Interviewer: The target is a putative nucleotidyltransferase from Clostridiaceae.

Target sequence: MQDYVLNEIKEIAIKYEVEKVVLFGSRARGDHSETSDYDIAIFEKDLSLISKTLLCSDIEEIHTLKKIDVVFVNKDLNDKVMENIKNEGVVIYEQARNQTD

Starting nanobody, numbered sequentially: QVQLVESGGGLVQAGGSLRLSCAASGYISSINFMGWYRQAPGKERELVAGISSKGGRTYYADSVKGRFTISRDNAKNTVYLQMNSLKPEDTAVYYCAAWRRLSPDPAYWGQGTQVTVSS

The predicted pose of the binder on its target:
Amino acid sequence: MQDYVLNEIKEIAIKYEVEKVVLFGSRARGDHSETSDYDIAIFEKDLSLISKTLLCSDIEEIHTLKKIDVVFVNKDLNDKVMENIKNEGVVIYEQARNQTD
Amino acid sequence: QVQLVESGGGLVQAGGSLRLSCAASGYISSINFMGWYRQAPGKERELVAGISSKGGRTYYADSVKGRFTISRDNAKNTVYLQMNSLKPEDTAVYYCAAWRRLSPDPAYWGQGTQVTVSS
């Protein structure tokens, strides 16, 4: 992956052990400009409020002037946003599945 | 290395206010988040409030929301905890803590400052 911002987000996702990170919006569709926002959906299972706060703080510190919009995927997420994630999303990180026997 | 020095603790009557300060020095460019823990006798340490280095993200424990405010002065590398409407239950040793980037646990701790709230 050649995108510096996405590489930094992937590193953060690994450290906080989120389940999956999906890029959506114009950068996922490919119709973006150089100044377009990053739209990032985070799938996580059991992150505490402080862990989510620290994760967002680390994203804030990425060396970029571009806006990075982060949503945590849950049952209350707006239907249009969820549709965009499903229809145009590009997975940039996904945890290896753990099997429970 | 990072050093954290707390100040501003003391004795105050219930309903009063105190302002804690935590000055950071050393290799502070490694710090992404700073905050305050407190520990009352016989209790576990709890995270009370925190703020990101750029100031865009804050955390507050439910027990202090609306009463405590965290802020920072980046020119001084200092974080403040304004504690208003203090209650006897706020009595504790307050510890400054700092997190490195990409770390879910604090890397650095201050020595602590006592806050005592009398009824």
């Amino acid at each position: 992956m050649q995108d510096y911002v996405l590489n930094e987000i992937k590193e953060i996702a690994i450290k906080y052990e989120v389940e999956k990170v999906v890029l959506f919006g114009s950068r996922a569709r490919g119709d973006h400009s150089e100044t377009s926002d990053y739209d990032i959906a985070i799938f996580e299972k059991d992150l505490s409020l402080i862990s989510k706060t620290l994760l967002c703080s680390d994203i804030e510190e990425i060396h970029t002037l571009k806006k990075i919009d982060v949503v945590f995927v849950n049952k209350d997420l707006n239907d249009k946003v969820m549709e965009n994630i499903k229809n145009e999303g590009v997975v940039i990180y996904e945890q290896a599945r753990n099997q429970t026997d | 290395q990072v050093q954290l020095v707390e100040s501003g603790g003391g004795l105050v009557q219930a309903g009063g206010s105190l302002r804690l300060s935590c000055a950071a020095s050393g290799y502070i460019s490694s710090i992404n988040f700073m905050g305050w823990y407190r520990q009352a006798p016989g209790k576990e340490r709890e995270l009370v409030a925190g703020i990101s280095s750029k100031g865009g993200r804050t955390y507050y424990a439910d027990s202090v929301k609306g009463r405590f405010t965290i802020s920072r002065d980046n020119a001084k590398n200092t974080v403040y905890l304004q504690m208003n409407s203090l209650k006897p239950e706020d009595t504790a040793v307050y510890y400054c803590a700092a997190w490195r980037r990409l770390s879910p646990d604090p890397a650095y701790w201050g020595q602590g400052t006592q806050v005592t709230v009398s009824s």

Designer: All structures and binding effects here are model predictions, so experiments might show something different.

Interviewer: What does Ser52→Asn/Ser53→Arg/Arg57→Leu/Arg101→Asn do to the nanobody?

Designer: It ranks lower than the starting design. Arg53 gains a salt bridge to target Glu61, but CDR3 position 101 loses its bridge to target Glu8, and two CDR2 hydrogen bonds to target Glu60 disappear. Those losses may outweigh the gain.

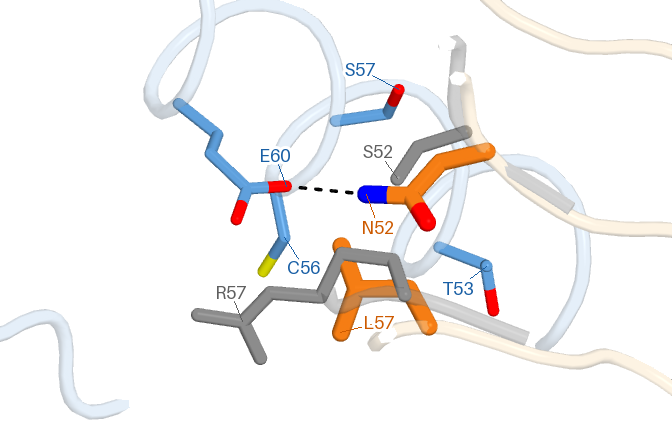
Arg57→Leu and Ser52→Asn beside target Cys56, Ser57 and Glu60, with old side chains gray, new ones orange and target residues blue. These views use one predicted model apiece and draw its polar contacts as dashes; the discussion ignores those that don't recur across predictions.

Interviewer: And Tyr59→Arg/Arg101→Pro?

Designer: Predicted binding is greatly reduced, and no reliable complex emerges. Tyr59 in CDR2 rests on target Leu49 and Ile50, which probably suit a charge poorly, while proline cannot replace Arg101's salt bridge.

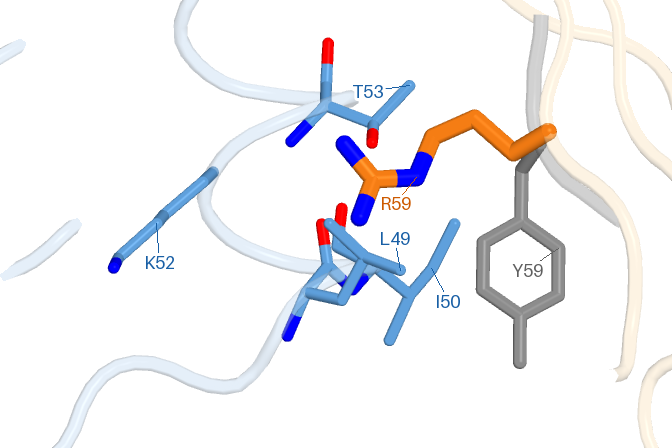
Tyr59→Arg overlaid on the earlier pose, near target Leu49 and Ile50.

Interviewer: How about Phe33→Arg/Ser52→Asn/Lys54→Ser/Arg57→Lys?

Designer: It ranks far lower, with its placement uncertain. Phe33 in CDR1 normally covers target Ile50, Thr53 and Leu54. Putting a charge there could be costly, though the three CDR2 mutations may contribute.

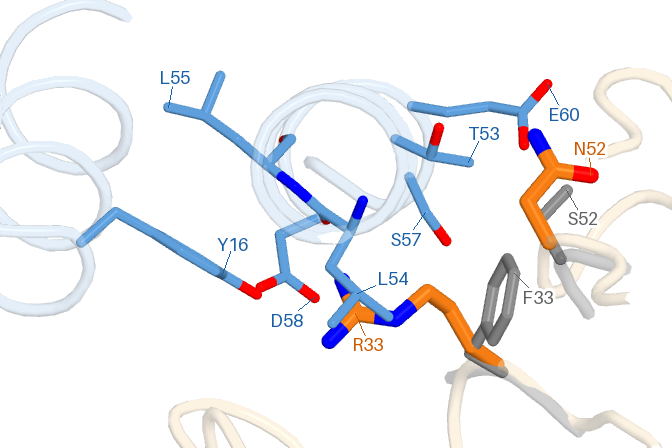
Phe33→Arg and Ser52→Asn overlaid on the earlier pose, near target Thr53, Leu54 and Glu60.

Interviewer: What about Gly55→His alone?

Designer: That is computed to be unfavorable. Histidine reaches target Glu60, which glycine only grazes, and binder Arg57 gains a salt bridge there. However, binder Asn32 and Ser52 each lose a hydrogen bond, so the added bulk may shift the loops.

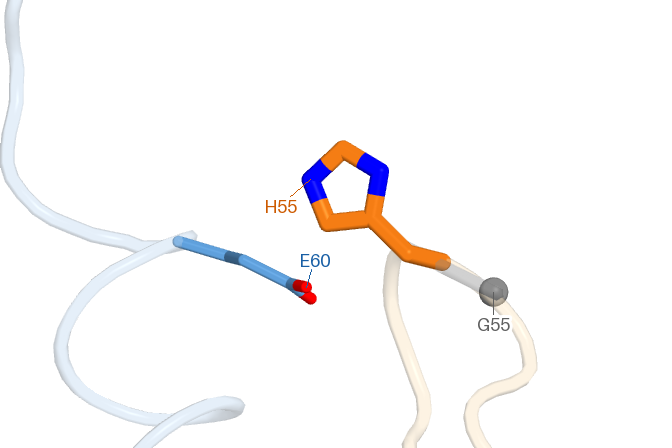
Gly55→His beside target Glu60.

Interviewer: And Leu102→Arg, in CDR3?

Designer: Predicted binding is improved, making this the current lead. Arginine gives up leucine's contacts with target Glu11 and Lys15, keeps those with Ile12 and Asp58, and forms a salt bridge to Glu8. Binder Arg101 now pairs with target Glu61, and binder Arg57 with Glu60. Better charge matching on this acidic surface seems to outweigh lost hydrogen bonds from binder Asn32 and Ser52.

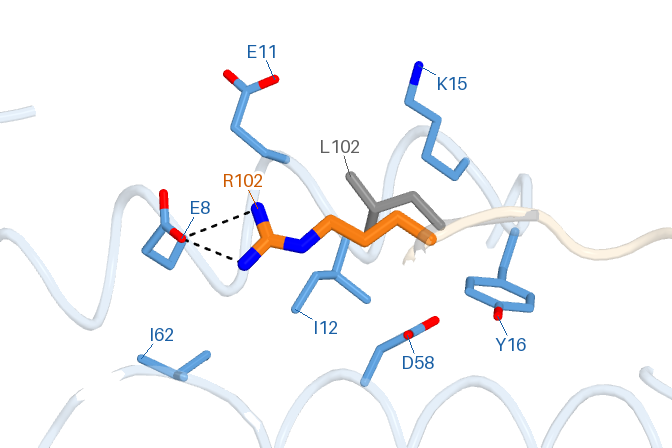
Leu102→Arg among target Glu8, Ile12, Lys15 and Asp58.

Interviewer: Building on that, what does Phe33→Ser/Ser52→Thr/Thr58→Asn/Arg101→Ile give?

Designer: The candidate is inferior by the score. Ser33 only skims target Leu54, where phenylalanine covers three residues, and Ile101 forfeits the Glu61 salt bridge. Small gains elsewhere apparently cannot compensate.

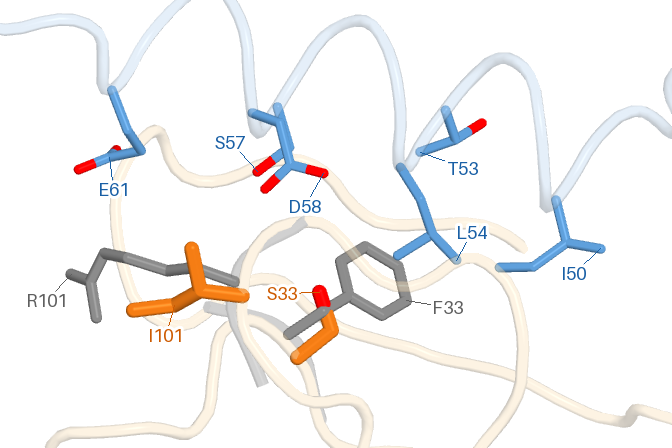
Phe33→Ser and Arg101→Ile near target Ile50, Leu54 and Glu61.

Interviewer: How does Lys54→Tyr/Arg57→Lys/Tyr59→Leu/Arg102→Tyr fare?

Designer: It ranks far below the current lead. Lys57 keeps the bridge to target Glu60 but leaves Cys56, and Tyr102 offers target Glu8 a hydrogen bond in place of a salt bridge. Much of the interface survives, so the contacts don't fully explain the drop.

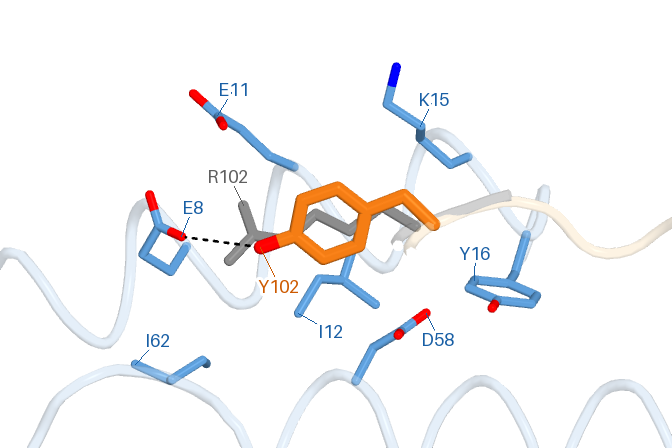
Arg102→Tyr near target Glu8, Ile12, Lys15 and Asp58.

Interviewer: And Arg102→Asn by itself?

Designer: It is computed to be strongly unfavorable, leaving no dependable pose. Short, polar asparagine probably supplies neither arginine's reach to target Glu8 nor the nonpolar contact that both arginine and leucine make with Ile12.

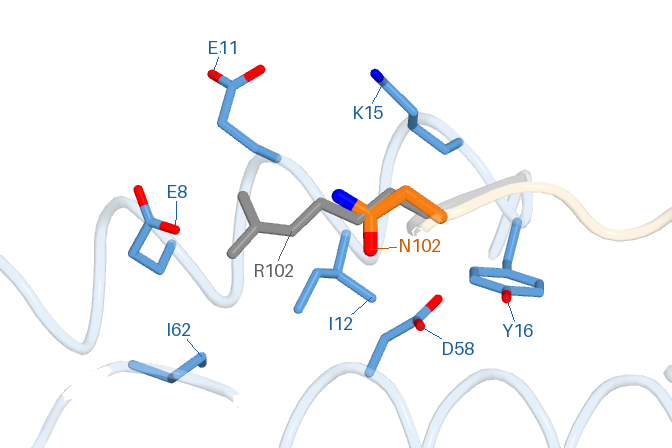
Arg102→Asn near target Glu8, Ile12 and Asp58.

Interviewer: What happens with Phe33→Tyr/Ser53→Leu/Gly55→Thr/Arg102→Leu?

Designer: Predicted binding is sharply reduced, and the nanobody has no convincing placement. Leu102 gives up the bridge to target Glu8, but the starting design docks with leucine, so other mutations probably contribute. A hydroxyl at 33 or bulk at 55 might fit poorly.

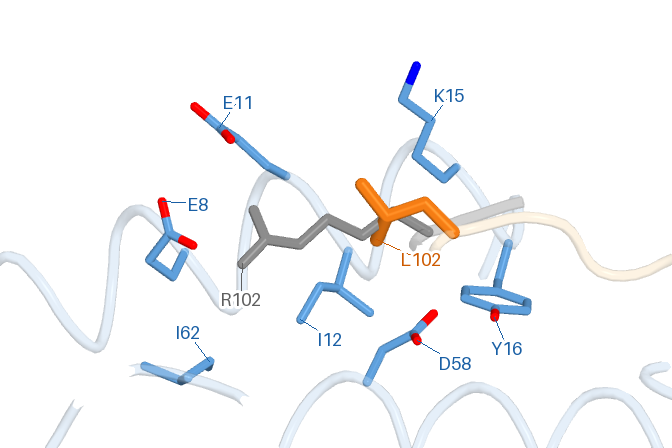
Arg102→Leu near target Glu8, Ile12 and Asp58.

Interviewer: What about Asn32→Phe/Tyr59→Leu?

Designer: This pair is superior by the score and becomes the current lead. In CDR1, Phe32 trades asparagine's hydrogen bond to target Asp58 for a broad footprint over Leu54, Ser57, Asp58 and Glu61. Leu59 keeps target Leu49 and Ile50 and adds Thr53, while binder Trp99 reaches Ile50. Fuller coverage of this helix likely helps, though neither mutation can be credited alone.

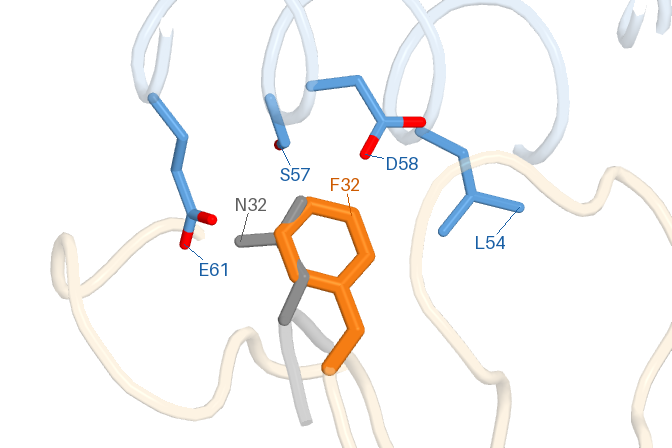
Asn32→Phe against target Leu54, Ser57, Asp58 and Glu61.

Interviewer: And then Phe32→Tyr?

Designer: It ranks lower. Tyrosine adds hydrogen bonds to target Ser57 and Asp58 but loses touch with Leu54. Nonpolar packing seems more valuable here, perhaps because polar groups must shed water before they can pair.

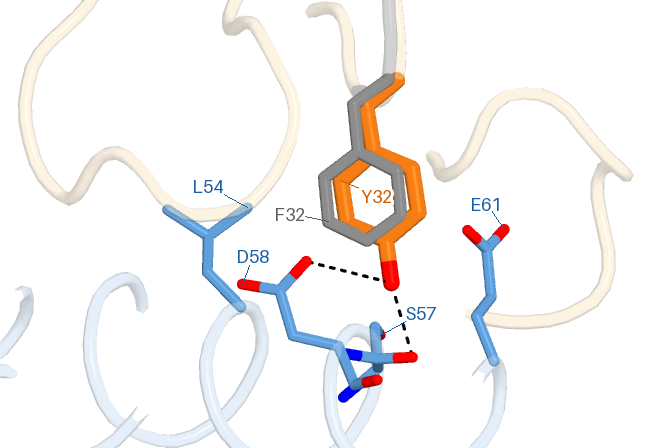
Phe32→Tyr beside target Leu54, Ser57 and Asp58.

Interviewer: How about Phe32→Leu/Phe33→Met/Ser103→Tyr/Pro104→Asp?

Designer: It is far inferior by the score. Leu32 no longer reaches target Glu61, and Met33 misses Ile50. Asp104 exchanges proline's contacts with target Lys15 and Tyr16 for a hydrogen bond to Ser51, and binder Arg57 loses its salt bridge. New CDR2 hydrogen bonds apparently cannot offset all that.

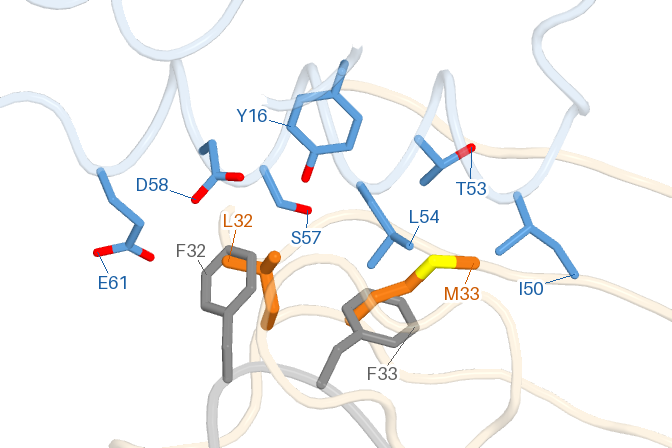
Phe32→Leu and Phe33→Met near target Ile50, Leu54 and Glu61.

Interviewer: What does Phe33→Arg/Trp99→Arg do?

Designer: Predicted binding is greatly reduced, without a trustworthy pose. Both original rings lie on target Ile50 and Leu54. Arginine suits the acidic patches, but here it would probably bury charge against hydrophobic side chains.

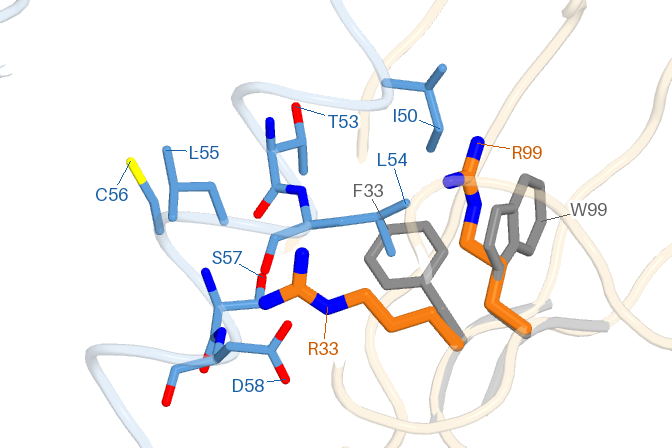
Phe33→Arg and Trp99→Arg overlaid on the earlier pose, near target Ile50 and Leu54.

Interviewer: And Phe32→Asn/Phe33→Arg/Arg57→Gly/Arg102→Leu?

Designer: This ranks much lower, and the docking is unresolved. It removes both CDR1 rings and the arginines paired with target Glu60 and Glu8, so packing and charge matching presumably suffer together.

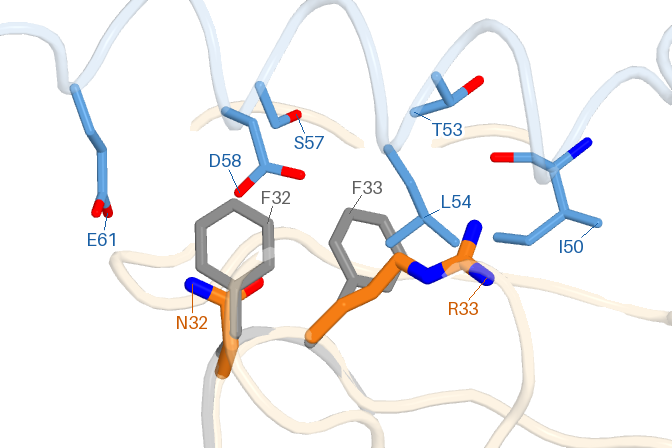
Phe32→Asn and Phe33→Arg overlaid on the earlier pose, near target Ile50, Leu54 and Asp58.

Interviewer: What about Ser53→Leu/Lys54→His/Leu59→Ile/Ser103→Asn?

Designer: The set is computed to be favorable and becomes the current lead. Ile59 touches the same target residues as leucine, and the other three positions make little or no contact. Binder Arg57 loses a hydrogen bond but settles against target Cys56, Ser57 and Glu60. The benefit may be indirect, and the contacts don't identify which mutation provides it.

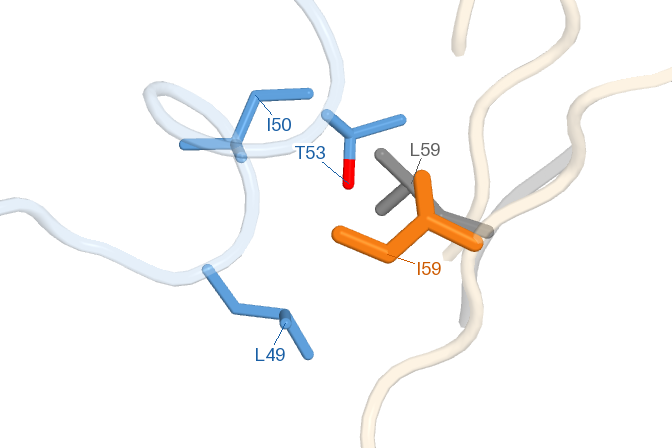
Leu59→Ile against target Leu49, Ile50 and Thr53.

Interviewer: And Ser52→Ala/Arg101→Tyr/Arg102→Lys/Pro104→Val?

Designer: It ranks far lower, yielding no credible complex. Tyr101 cannot form the salt bridge to target Glu61, and lysine keeps the charge at 102 with less reach. Replacing Pro104, which rests on target Tyr16, might also loosen CDR3.

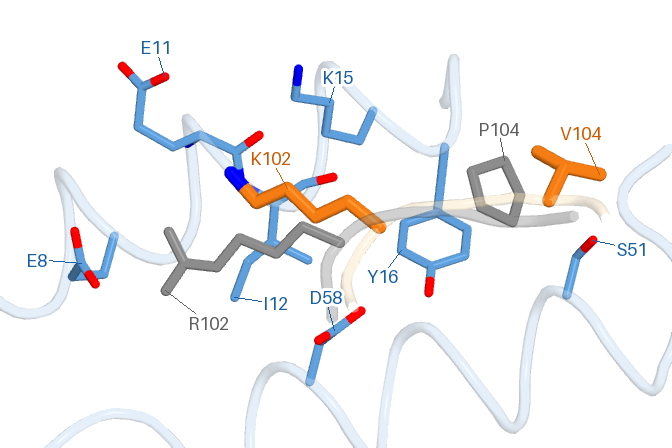
Arg102→Lys and Pro104→Val overlaid on the earlier pose, near target Glu8, Ile12 and Tyr16.

Interviewer: Which design comes out best overall?

Designer: The one carrying Asn32→Phe/Ser53→Leu/Lys54→His/Tyr59→Ile/Leu102→Arg/Ser103→Asn. It ranks far higher than the start, and its predicted interface is confident.

Final sequence: QVQLVESGGGLVQAGGSLRLSCAASGYISSIFFMGWYRQAPGKERELVAGISLHGGRTIYADSVKGRFTISRDNAKNTVYLQMNSLKPEDTAVYYCAAWRRRNPDPAYWGQGTQVTVSS

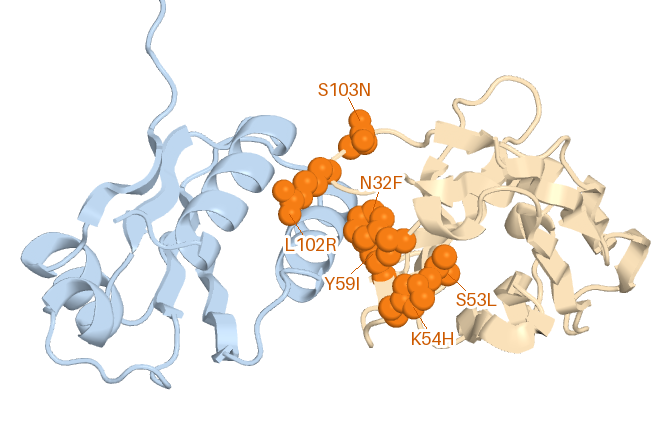
The final complex, with the target pale blue, the binder pale orange and side chains that differ from the start as orange spheres.

Interviewer: So what does this target want from a binder?

Designer: The predictions favor hydrophobic coverage of the helix bearing target Leu49, Ile50, Thr53 and Leu54. The binder supplies it with phenylalanines at 32 and 33, Trp99, framework Leu47 and an aliphatic residue at 59, while Pro104 rests on target Tyr16. Around that core, they favor long, positive side chains: binder Arg57 for target Glu60, Arg101 for Glu61 and Arg102 for Glu8.

They disfavor a short polar residue at 102, histidine at 55, and trading the packing of Phe32 for hydrogen bonds. Charges at 33, 59 or 99 also look best avoided, although that evidence comes only from combined mutations.